# Designing a minibinder against a DUF814 domain-containing protein

The target was a DUF814 domain-containing protein from Gemmatimonadota.

Target sequence: MDIWVGRGAKSNDQLTFRESAPDDVWLHARGAAGAHVVLRWSQAERPPATDLEEAALLAAWHSRARGSAVVPVDWTRRKYVRKPRGSAPGLVVVMRADTIMARPDPISERRLRSGW

Starting minibinder: METLSVERHGNIFKVLFTPDGKTKIPAEIEFIGDIVRVMVFYKDPDLRKETINFIGQFLVEMDAQ

A model of the two together, with the target as the first chain:
Amino acid sequence: MDIWVGRGAKSNDQLTFRESAPDDVWLHARGAAGAHVVLRWSQAERPPATDLEEAALLAAWHSRARGSAVVPVDWTRRKYVRKPRGSAPGLVVVMRADTIMARPDPISERRLRSGW
Amino acid sequence: METLSVERHGNIFKVLFTPDGKTKIPAEIEFIGDIVRVMVFYKDPDLRKETINFIGQFLVEMDAQ
């Protein structure tokens, strides 16, 4: 599974419009400032539900809503995402989206080992 | 003890899972400028969800520094 995450307004635009294919899955936390997330799928079939849930989870983590128990994440095919002429970096219009409820769950300290 | 950690290799971070002292790599994180690529290799649904939560938390902590 291959998931790409933009980390700023300009990289969100680059990822969404330069590095993504029309049938890739685009995800963003609804109504919150945050990353554009692209699941590399490029197939006509709907991706596995687990892949969608995991990509949505990353979108929730990279949003202002990440502290909430439940984060609604909108997803669609990249081809339904449009960049309005003259719009600010990172600003897009989504023609149609479905929603996945993501539940970010911080890993407990006993499961973490810092290598940095 | 089951642990998740990262090991840095330049612009790539390998996510390590070390059950019973045996190391597995369920995912890799590659930094490409301001874009992050996350590759998940495991199909075990419980390990995948834990790995994604770990990666999400790790990236948030990196951005806070």

Every structure and every effect on binding described here came from computation, and none was measured.

## 1. Positions 3 and 39

We begin with T to Y at position 3 and M to F at position 39. Both old residues sat on binder strands and only grazed the target, T3 near R111 and R113, and M39 near M1 and D2.

In the prediction, the pair seemed to enhance affinity greatly, and this variant became the current lead. Y3 lay against target L112, G115 and W116, hydrogen bonding to W116 and the L112 backbone, while F39 rested on target M1 and D2. Either ring may have helped by filling loosely occupied space.

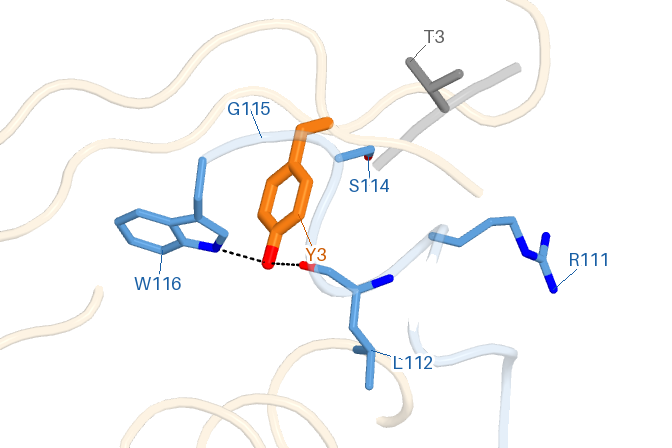
T to Y at position 3 near target L112, G115 and W116, with the old binder laid onto the new pose, the old side chain gray, the new one orange and target residues blue. Only one of the repeated predictions is pictured each time, with dashes for its possible hydrogen bonds; the text follows the consensus of the predictions, so the two can differ.

## 2. Positions 37 and 38

Next came R to S at position 37 and V to A at position 38, on the binder's fourth strand. R37 had formed a salt bridge with target D2 and leaned on W4. V38 had paired backbones with target I3 and touched L58.

Introduced into the binder, these substitutions gave a severely compromised predicted affinity, and the lead stood. No reliable binding arrangement emerged. Shortening both side chains probably stripped support from the pairing between binder and target strands.

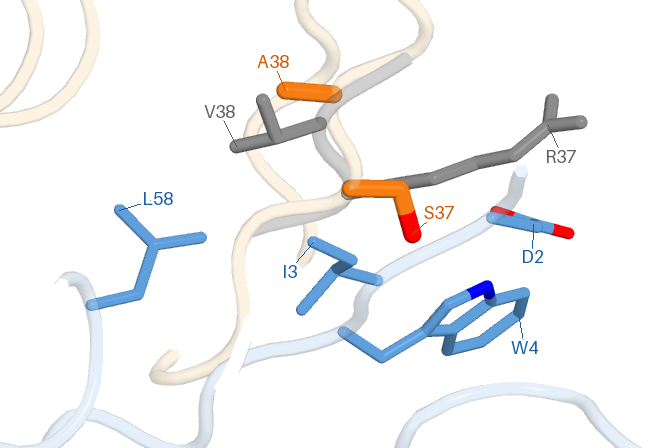
R to S at position 37 and V to A at position 38, laid onto the earlier pose beside target D2, I3, W4 and L58.

## 3. Positions 3, 35, 38 and 39

This variant combined Y to S at position 3, I to Y at 35, V to F at 38 and F to K at 39. On the target, Y3 had engaged L112 and W116, I35 had touched W4, Q14 and L15, V38 had met I3 and L58, and F39 had covered M1 and D2.

Binding was evaluated computationally, and the set hurt it badly, so we kept the lead. Y35 and F38 reached additional target residues, but S3 and K39 hardly made contact. Lost packing or crowding by the new rings could each have been responsible.

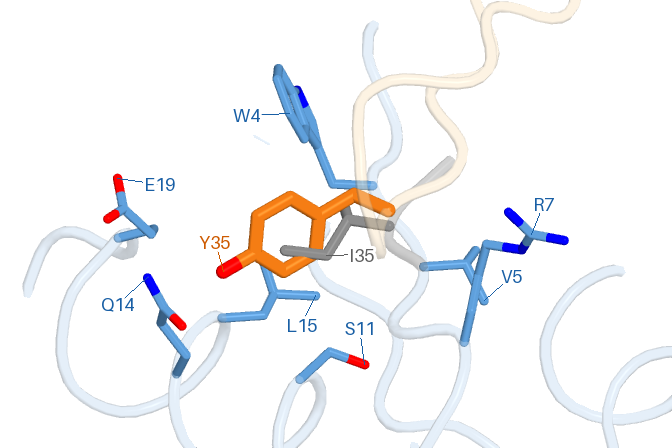
I to Y at position 35, with target W4, S11, Q14 and L15.

## 4. Positions 39 and 54

Now consider F to R at position 39 and F to Y at position 54. F39 had rested on target M1 and D2, and F54, in the binder's helix, on target I107 and L112.

The pair seemed to enhance predicted affinity, and the variant became the current lead. R39 touched only target D2, Y54 kept the old ring's partners, and binder I29 gained target W116. A positive charge near D2 may have helped, but the contacts did not clearly explain the gain.

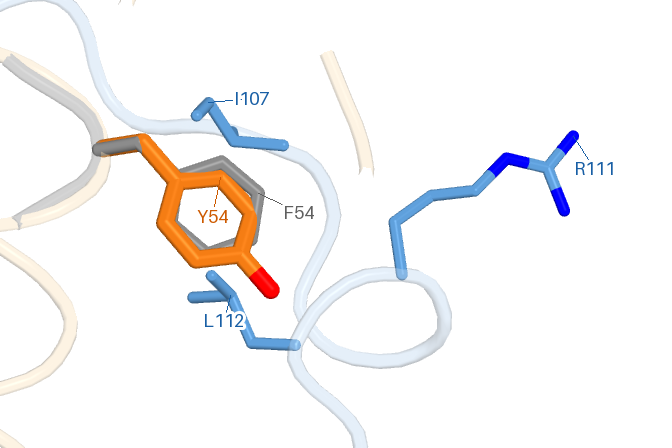
F to Y at position 54, with target I107, R111 and L112.

## 5. Positions 3, 52, 62 and 63

Here we had Y to V at position 3, I to V at 52, M to R at 62 and D to I at 63. By now Y3 touched only target W116. In the helix, I52 met target E54, L57 and L58, and M62 had no steady partner. Just beyond, D63 formed a salt bridge with target R7.

Together they gave an improved computed affinity, making this variant the current lead. V3 touched target R113, and V52 let go of target L57. R62 hydrogen bonded to the target backbone at L112 and R113, as did binder Y54 at R113. I63 lay against target W116 and reached R7 through a backbone hydrogen bond. A better hold on the target's C-terminal tail was a plausible reason, though no substitution was tested alone.

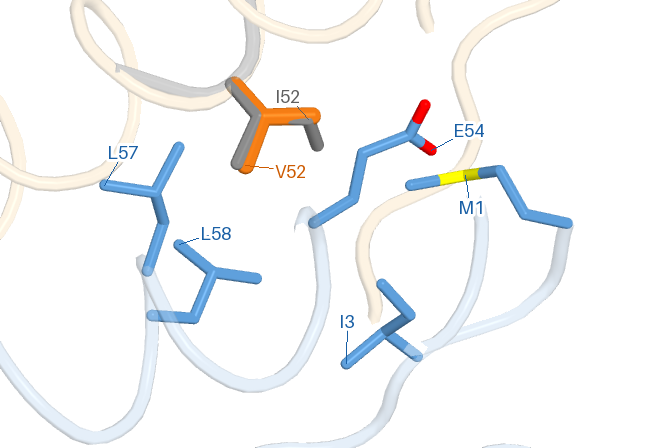
I to V at position 52, with target E54, L57 and L58.

## 6. Positions 37 and 59

We turn to R to L at position 37 and L to R at position 59. R37 had engaged target D2 and W4. The helix residue L59 had touched target H62 and made a backbone hydrogen bond to R7.

When binding was modelled, the pair hurt it badly and was set aside. The variant could not be placed on the target with confidence. Leucine could not replace the salt bridge, and the new arginine may have been repelled by target R7.

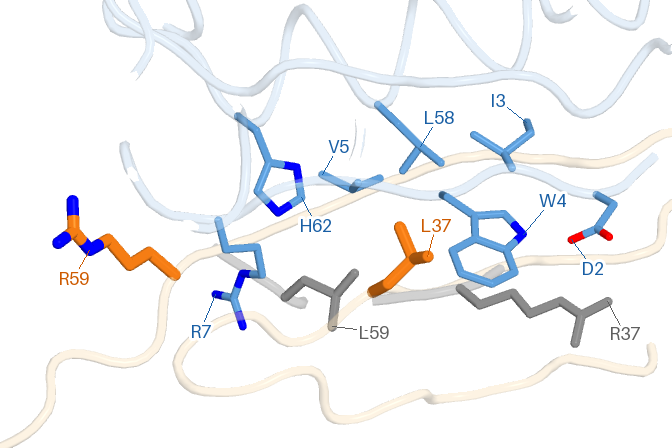
R to L at position 37 and L to R at position 59, laid onto the earlier pose beside target D2, W4, R7 and H62.

## 7. Positions 54 and 61

The next helix substitutions were Y to W at position 54 and E to M at position 61. Both old residues had touched target L112. Y54 also met target I107 and hydrogen bonded to the backbone of R111 and R113.

These seemed to diminish predicted affinity, and the lead stayed. W54 and M61 preserved the packing, but the hydrogen bonds disappeared, suggesting that the tyrosine hydroxyl had been useful.

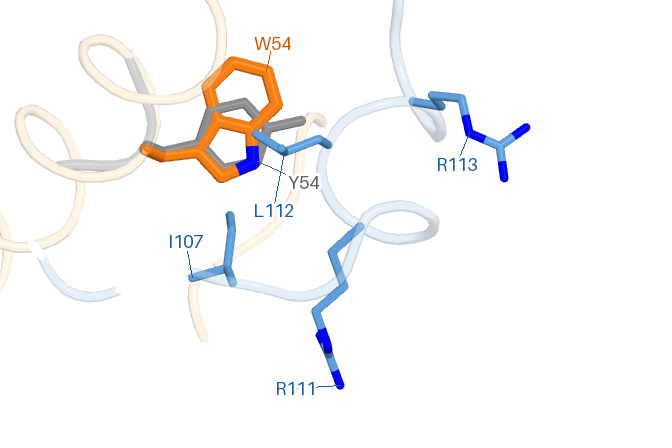
Y to W at position 54, with target I107, R111, L112 and R113.

## 8. Positions 35, 48, 59 and 62

This variant carried I to M at position 35, R to M at 48, L to E at 59 and R to Y at 62. On the target, I35 had touched W4, Q14 and L15, and R48, in the helix, had formed salt bridges with D51 and E54. L59 had met R7 and H62, and R62 had bonded to the tail's backbone.

The resulting predicted affinity was severely compromised, leaving the lead in place. M35 lost target Q14, M48 lost the salt bridges, and Y62 touched the tail without hydrogen bonding. Those losses probably outweighed a new hydrogen bond from E59 to target H62.

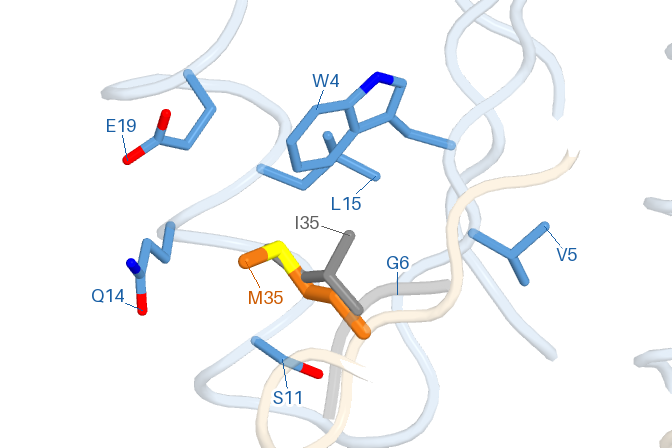
I to M at position 35, with target W4, Q14 and L15.

## 9. Positions 1 and 60

Then came M to F at position 1 and V to I at position 60. Binder M1 had no steady target contact, while V60, in the helix, nestled against target W61, H62 and R66.

Evaluated by computation, the pair hurt binding badly and was dropped. F1 found no partner either, and I60 only brushed target R7, L58 and H62. The extra methyl group may have fitted poorly, although an indirect effect of F1 remained possible.

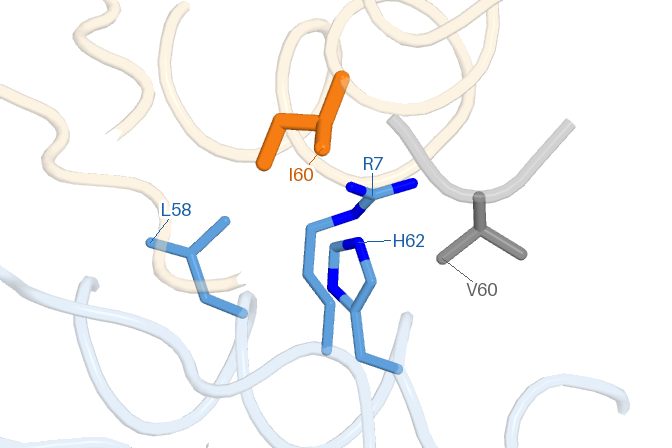
V to I at position 60, with the old binder laid onto the new pose beside target R7, L58 and H62.

## 10. Positions 13, 29, 48 and 61

Here the substitutions were F to S at position 13, I to E at 29, R to Y at 48 and E to R at 61. The strand residues F13 and I29 had both touched target W116. R48 had paired with target D51 and E54, and E61 had met target L112.

Predicted affinity seemed to fall sharply, so the lead remained. No trustworthy complex emerged. Polar replacements probably spoiled the greasy surface holding target W116, and tyrosine could not supply the charge of R48.

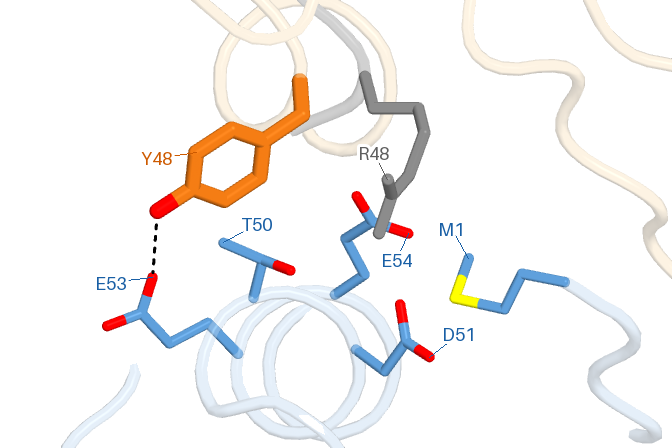
R to Y at position 48, with target T50, D51, E53 and E54.

## 11. Positions 6 and 34

Next were V to A at position 6 and D to E at position 34. V6, on the first strand, had touched target R113 and W116. D34, in a loop, had paired backbones with target R7.

Introduced into the binder, they gave a predicted affinity that was roughly conserved, and we kept the lead. A6 still reached target W116, and E34 retained the backbone bond, which presumably depended little on side-chain length.

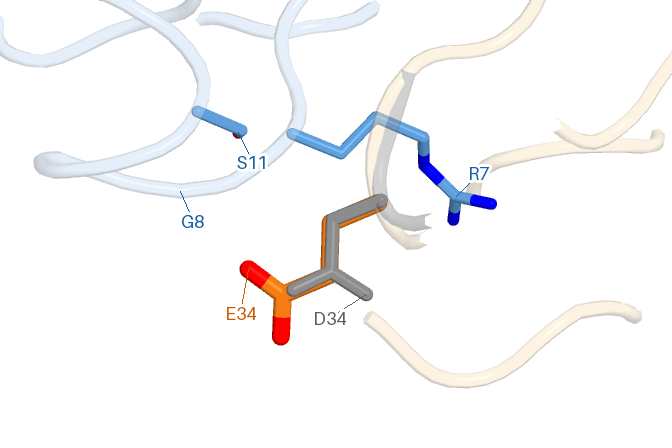
D to E at position 34, with target R7, G8 and S11.

## 12. Positions 39, 42, 54 and 63

This variant joined R to Q at position 39, Y to E at 42, Y to F at 54 and I to D at 63. R39 had touched target D2, while the loop residue Y42 had no steady partner. Y54 and I63 had held the target's tail, and I63 had also bonded to target R7.

In the binding calculation the set hurt, and it was not kept. Q39 still met target D2, and E42 stayed unengaged. F54 lost the hydrogen bonds, and D63 gave up target W116 while regaining a salt bridge with R7. Again, a looser hold on the tail was a likely contributor.

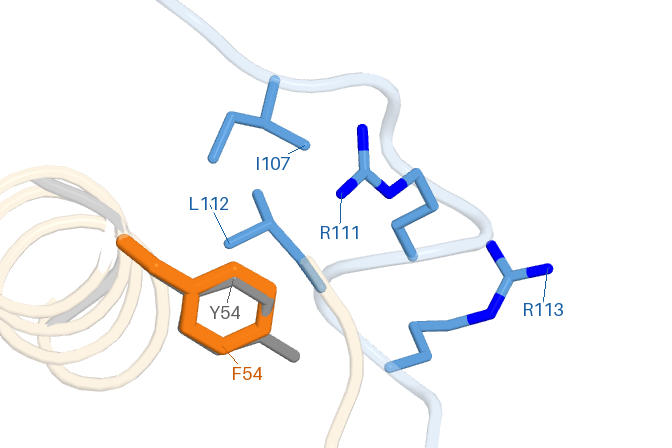
Y to F at position 54, with target I107, R111, L112 and R113.

## 13. Positions 29 and 49

Now take I to M at position 29 and K to E at position 49. I29 had touched target W116. K49, in the helix, had formed a salt bridge with target E53 and leaned on L57.

The pair seemed to diminish predicted affinity greatly, and the lead stood. M29 had no lasting contact, and E49 only skimmed target L57. Besides removing the salt bridge, the charge reversal probably brought repulsion from target E53 and E54.

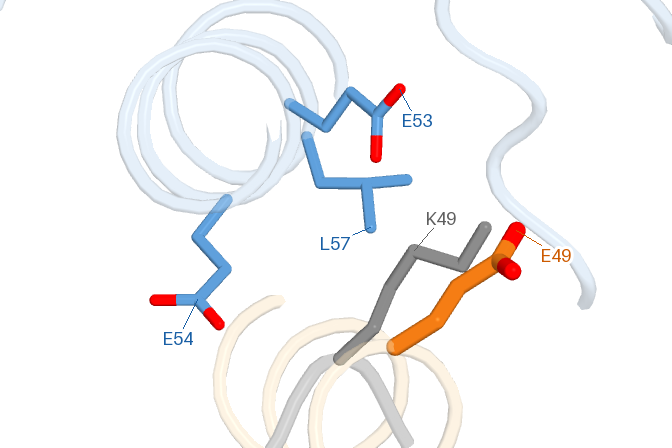
K to E at position 49, with target E53, E54 and L57.

## 14. Positions 34 and 37

We come to D to T at position 34 and R to Y at position 37. D34 had paired backbones with target R7, and R37 had engaged target D2 and W4.

These gave a severely compromised computed affinity and were not carried forward. The binder docked differently, with T34 at target G90 and V92, and Y37 at target D74 and V94. Every variant lacking R37 had lost the original placement, which suggested an anchoring role, though R37 was never changed alone.

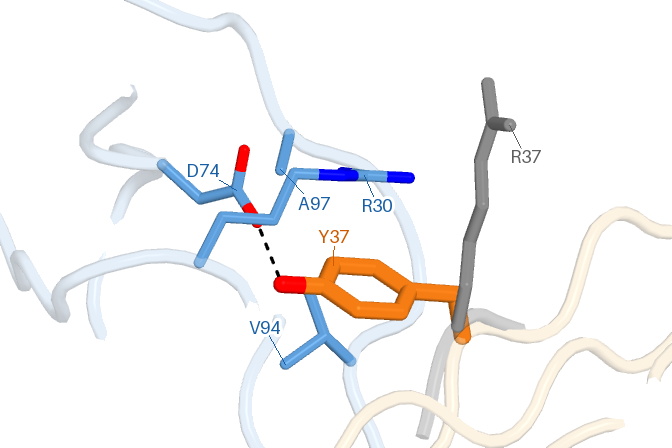
R to Y at position 37, with the old binder laid onto the new pose beside target R30, D74, V94 and A97.

## 15. Positions 3 and 60

This variant paired V to A at position 3 with V to I at position 60. V3 had touched target R113, and V60 had met target W61, H62 and R66.

Binding was modelled, and the pair hurt it, so the lead stayed. A3 only grazed target W116, while I60 this time kept all of valine's partners. Alanine may have been too small to hold the tail, or isoleucine slightly too bulky.

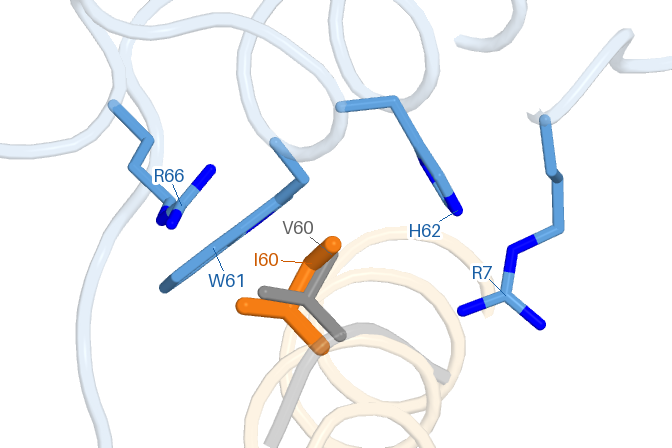
V to I at position 60, with target R7, W61, H62 and R66.

## 16. Positions 45 and 48

Near the start of the helix came P to E at position 45 and R to W at position 48. P45 had rested on target T50, and R48 had formed salt bridges with target D51 and E54.

They seemed to diminish predicted affinity and were set aside. E45 made no steady contact, while W48 lay against target T50 and E54. On this acidic surface, aromatic packing was apparently a poor exchange for positive charge.

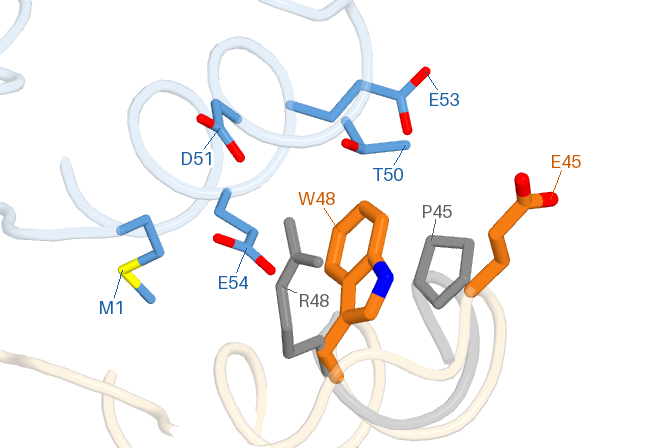
P to E at position 45 and R to W at position 48, with target T50, D51 and E54.

## 17. Positions 48 and 53

Next we had R to D at position 48 and N to D at position 53. R48 had paired with target D51 and E54. N53, in the helix, had hydrogen bonded to target W61 and the D105 backbone.

With both introduced, predicted affinity was severely compromised, and we kept the lead. The binder shifted, D48 lost contact, and D53 sat near the like charge of target E53. Electrostatic repulsion was the likely cause.

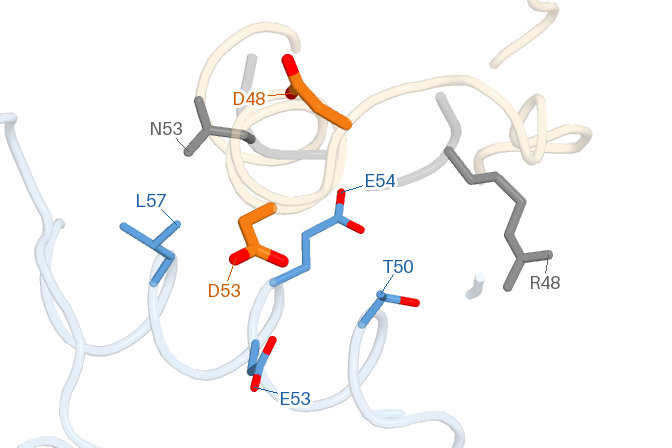
R to D at position 48 and N to D at position 53, with the old binder laid onto the new pose beside target T50, E53, E54 and L57.

## 18. Positions 6 and 57

Here the substitutions were V to P at position 6 and Q to R at position 57. V6 had touched target R113 and W116. Q57, in the helix, had met target W61, P106 and L112 and hydrogen bonded to the I107 backbone.

Evaluated computationally, the pair hurt binding badly, and the lead remained. P6 lost contact, and R57 traded the hydrogen bond for a salt bridge with target E109. Since alanine had been tolerated at position 6, proline may have distorted the strand, though the lost hydrogen bond could also have mattered.

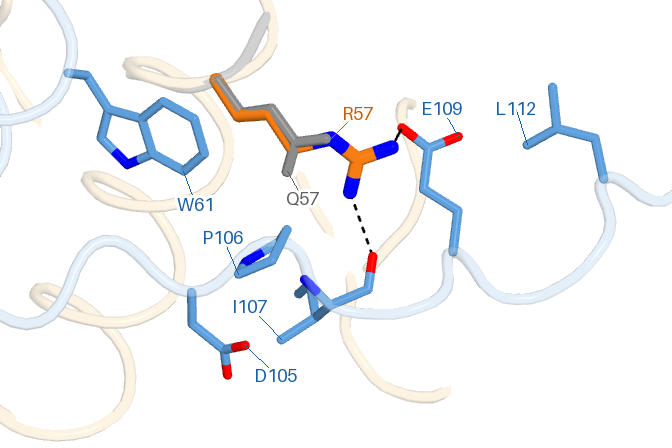
Q to R at position 57, with target W61, P106, I107 and E109.

## What the predictions favored

The best design overall was variant 5, predicted with a confident interface to bind far better than the start. It carried V3, R39, V52, Y54, R62 and I63 as its changes.

Final minibinder: MEVLSVERHGNIFKVLFTPDGKTKIPAEIEFIGDIVRVRVFYKDPDLRKETVNYIGQFLVERIAQ

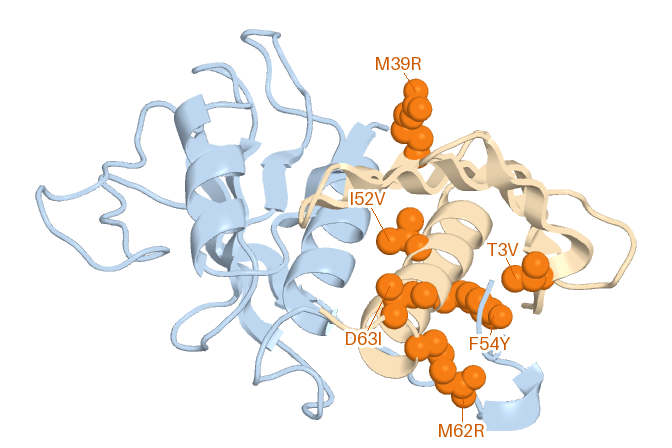
The whole final complex, with the target pale blue, the binder pale orange and side chains that differ from the start as orange spheres.

Because substitutions always came in groups, each preference here was an inference. The predictions favored a binder strand paired with the target's N-terminal strand, with aliphatic residues at binder positions 35 and 38 and arginine at 37 facing target D2. Along the binder's helix, they favored positive charges at 48 and 49 opposite target D51, E53 and E54, neutral amides at 53 and 57 for hydrogen bonding, leucine at 59 and a compact valine at 60.

For the target's tail, they favored hydrophobic binder residues at 13, 29 and 63 around target W116, with binder Y54 and R62 hydrogen bonding to the tail's backbone. They argued against replacing binder R37, putting acids opposite the target's acidic helix, making the surface around target W116 polar, shrinking binder position 3 to serine or alanine, or placing proline in the binder's first strand.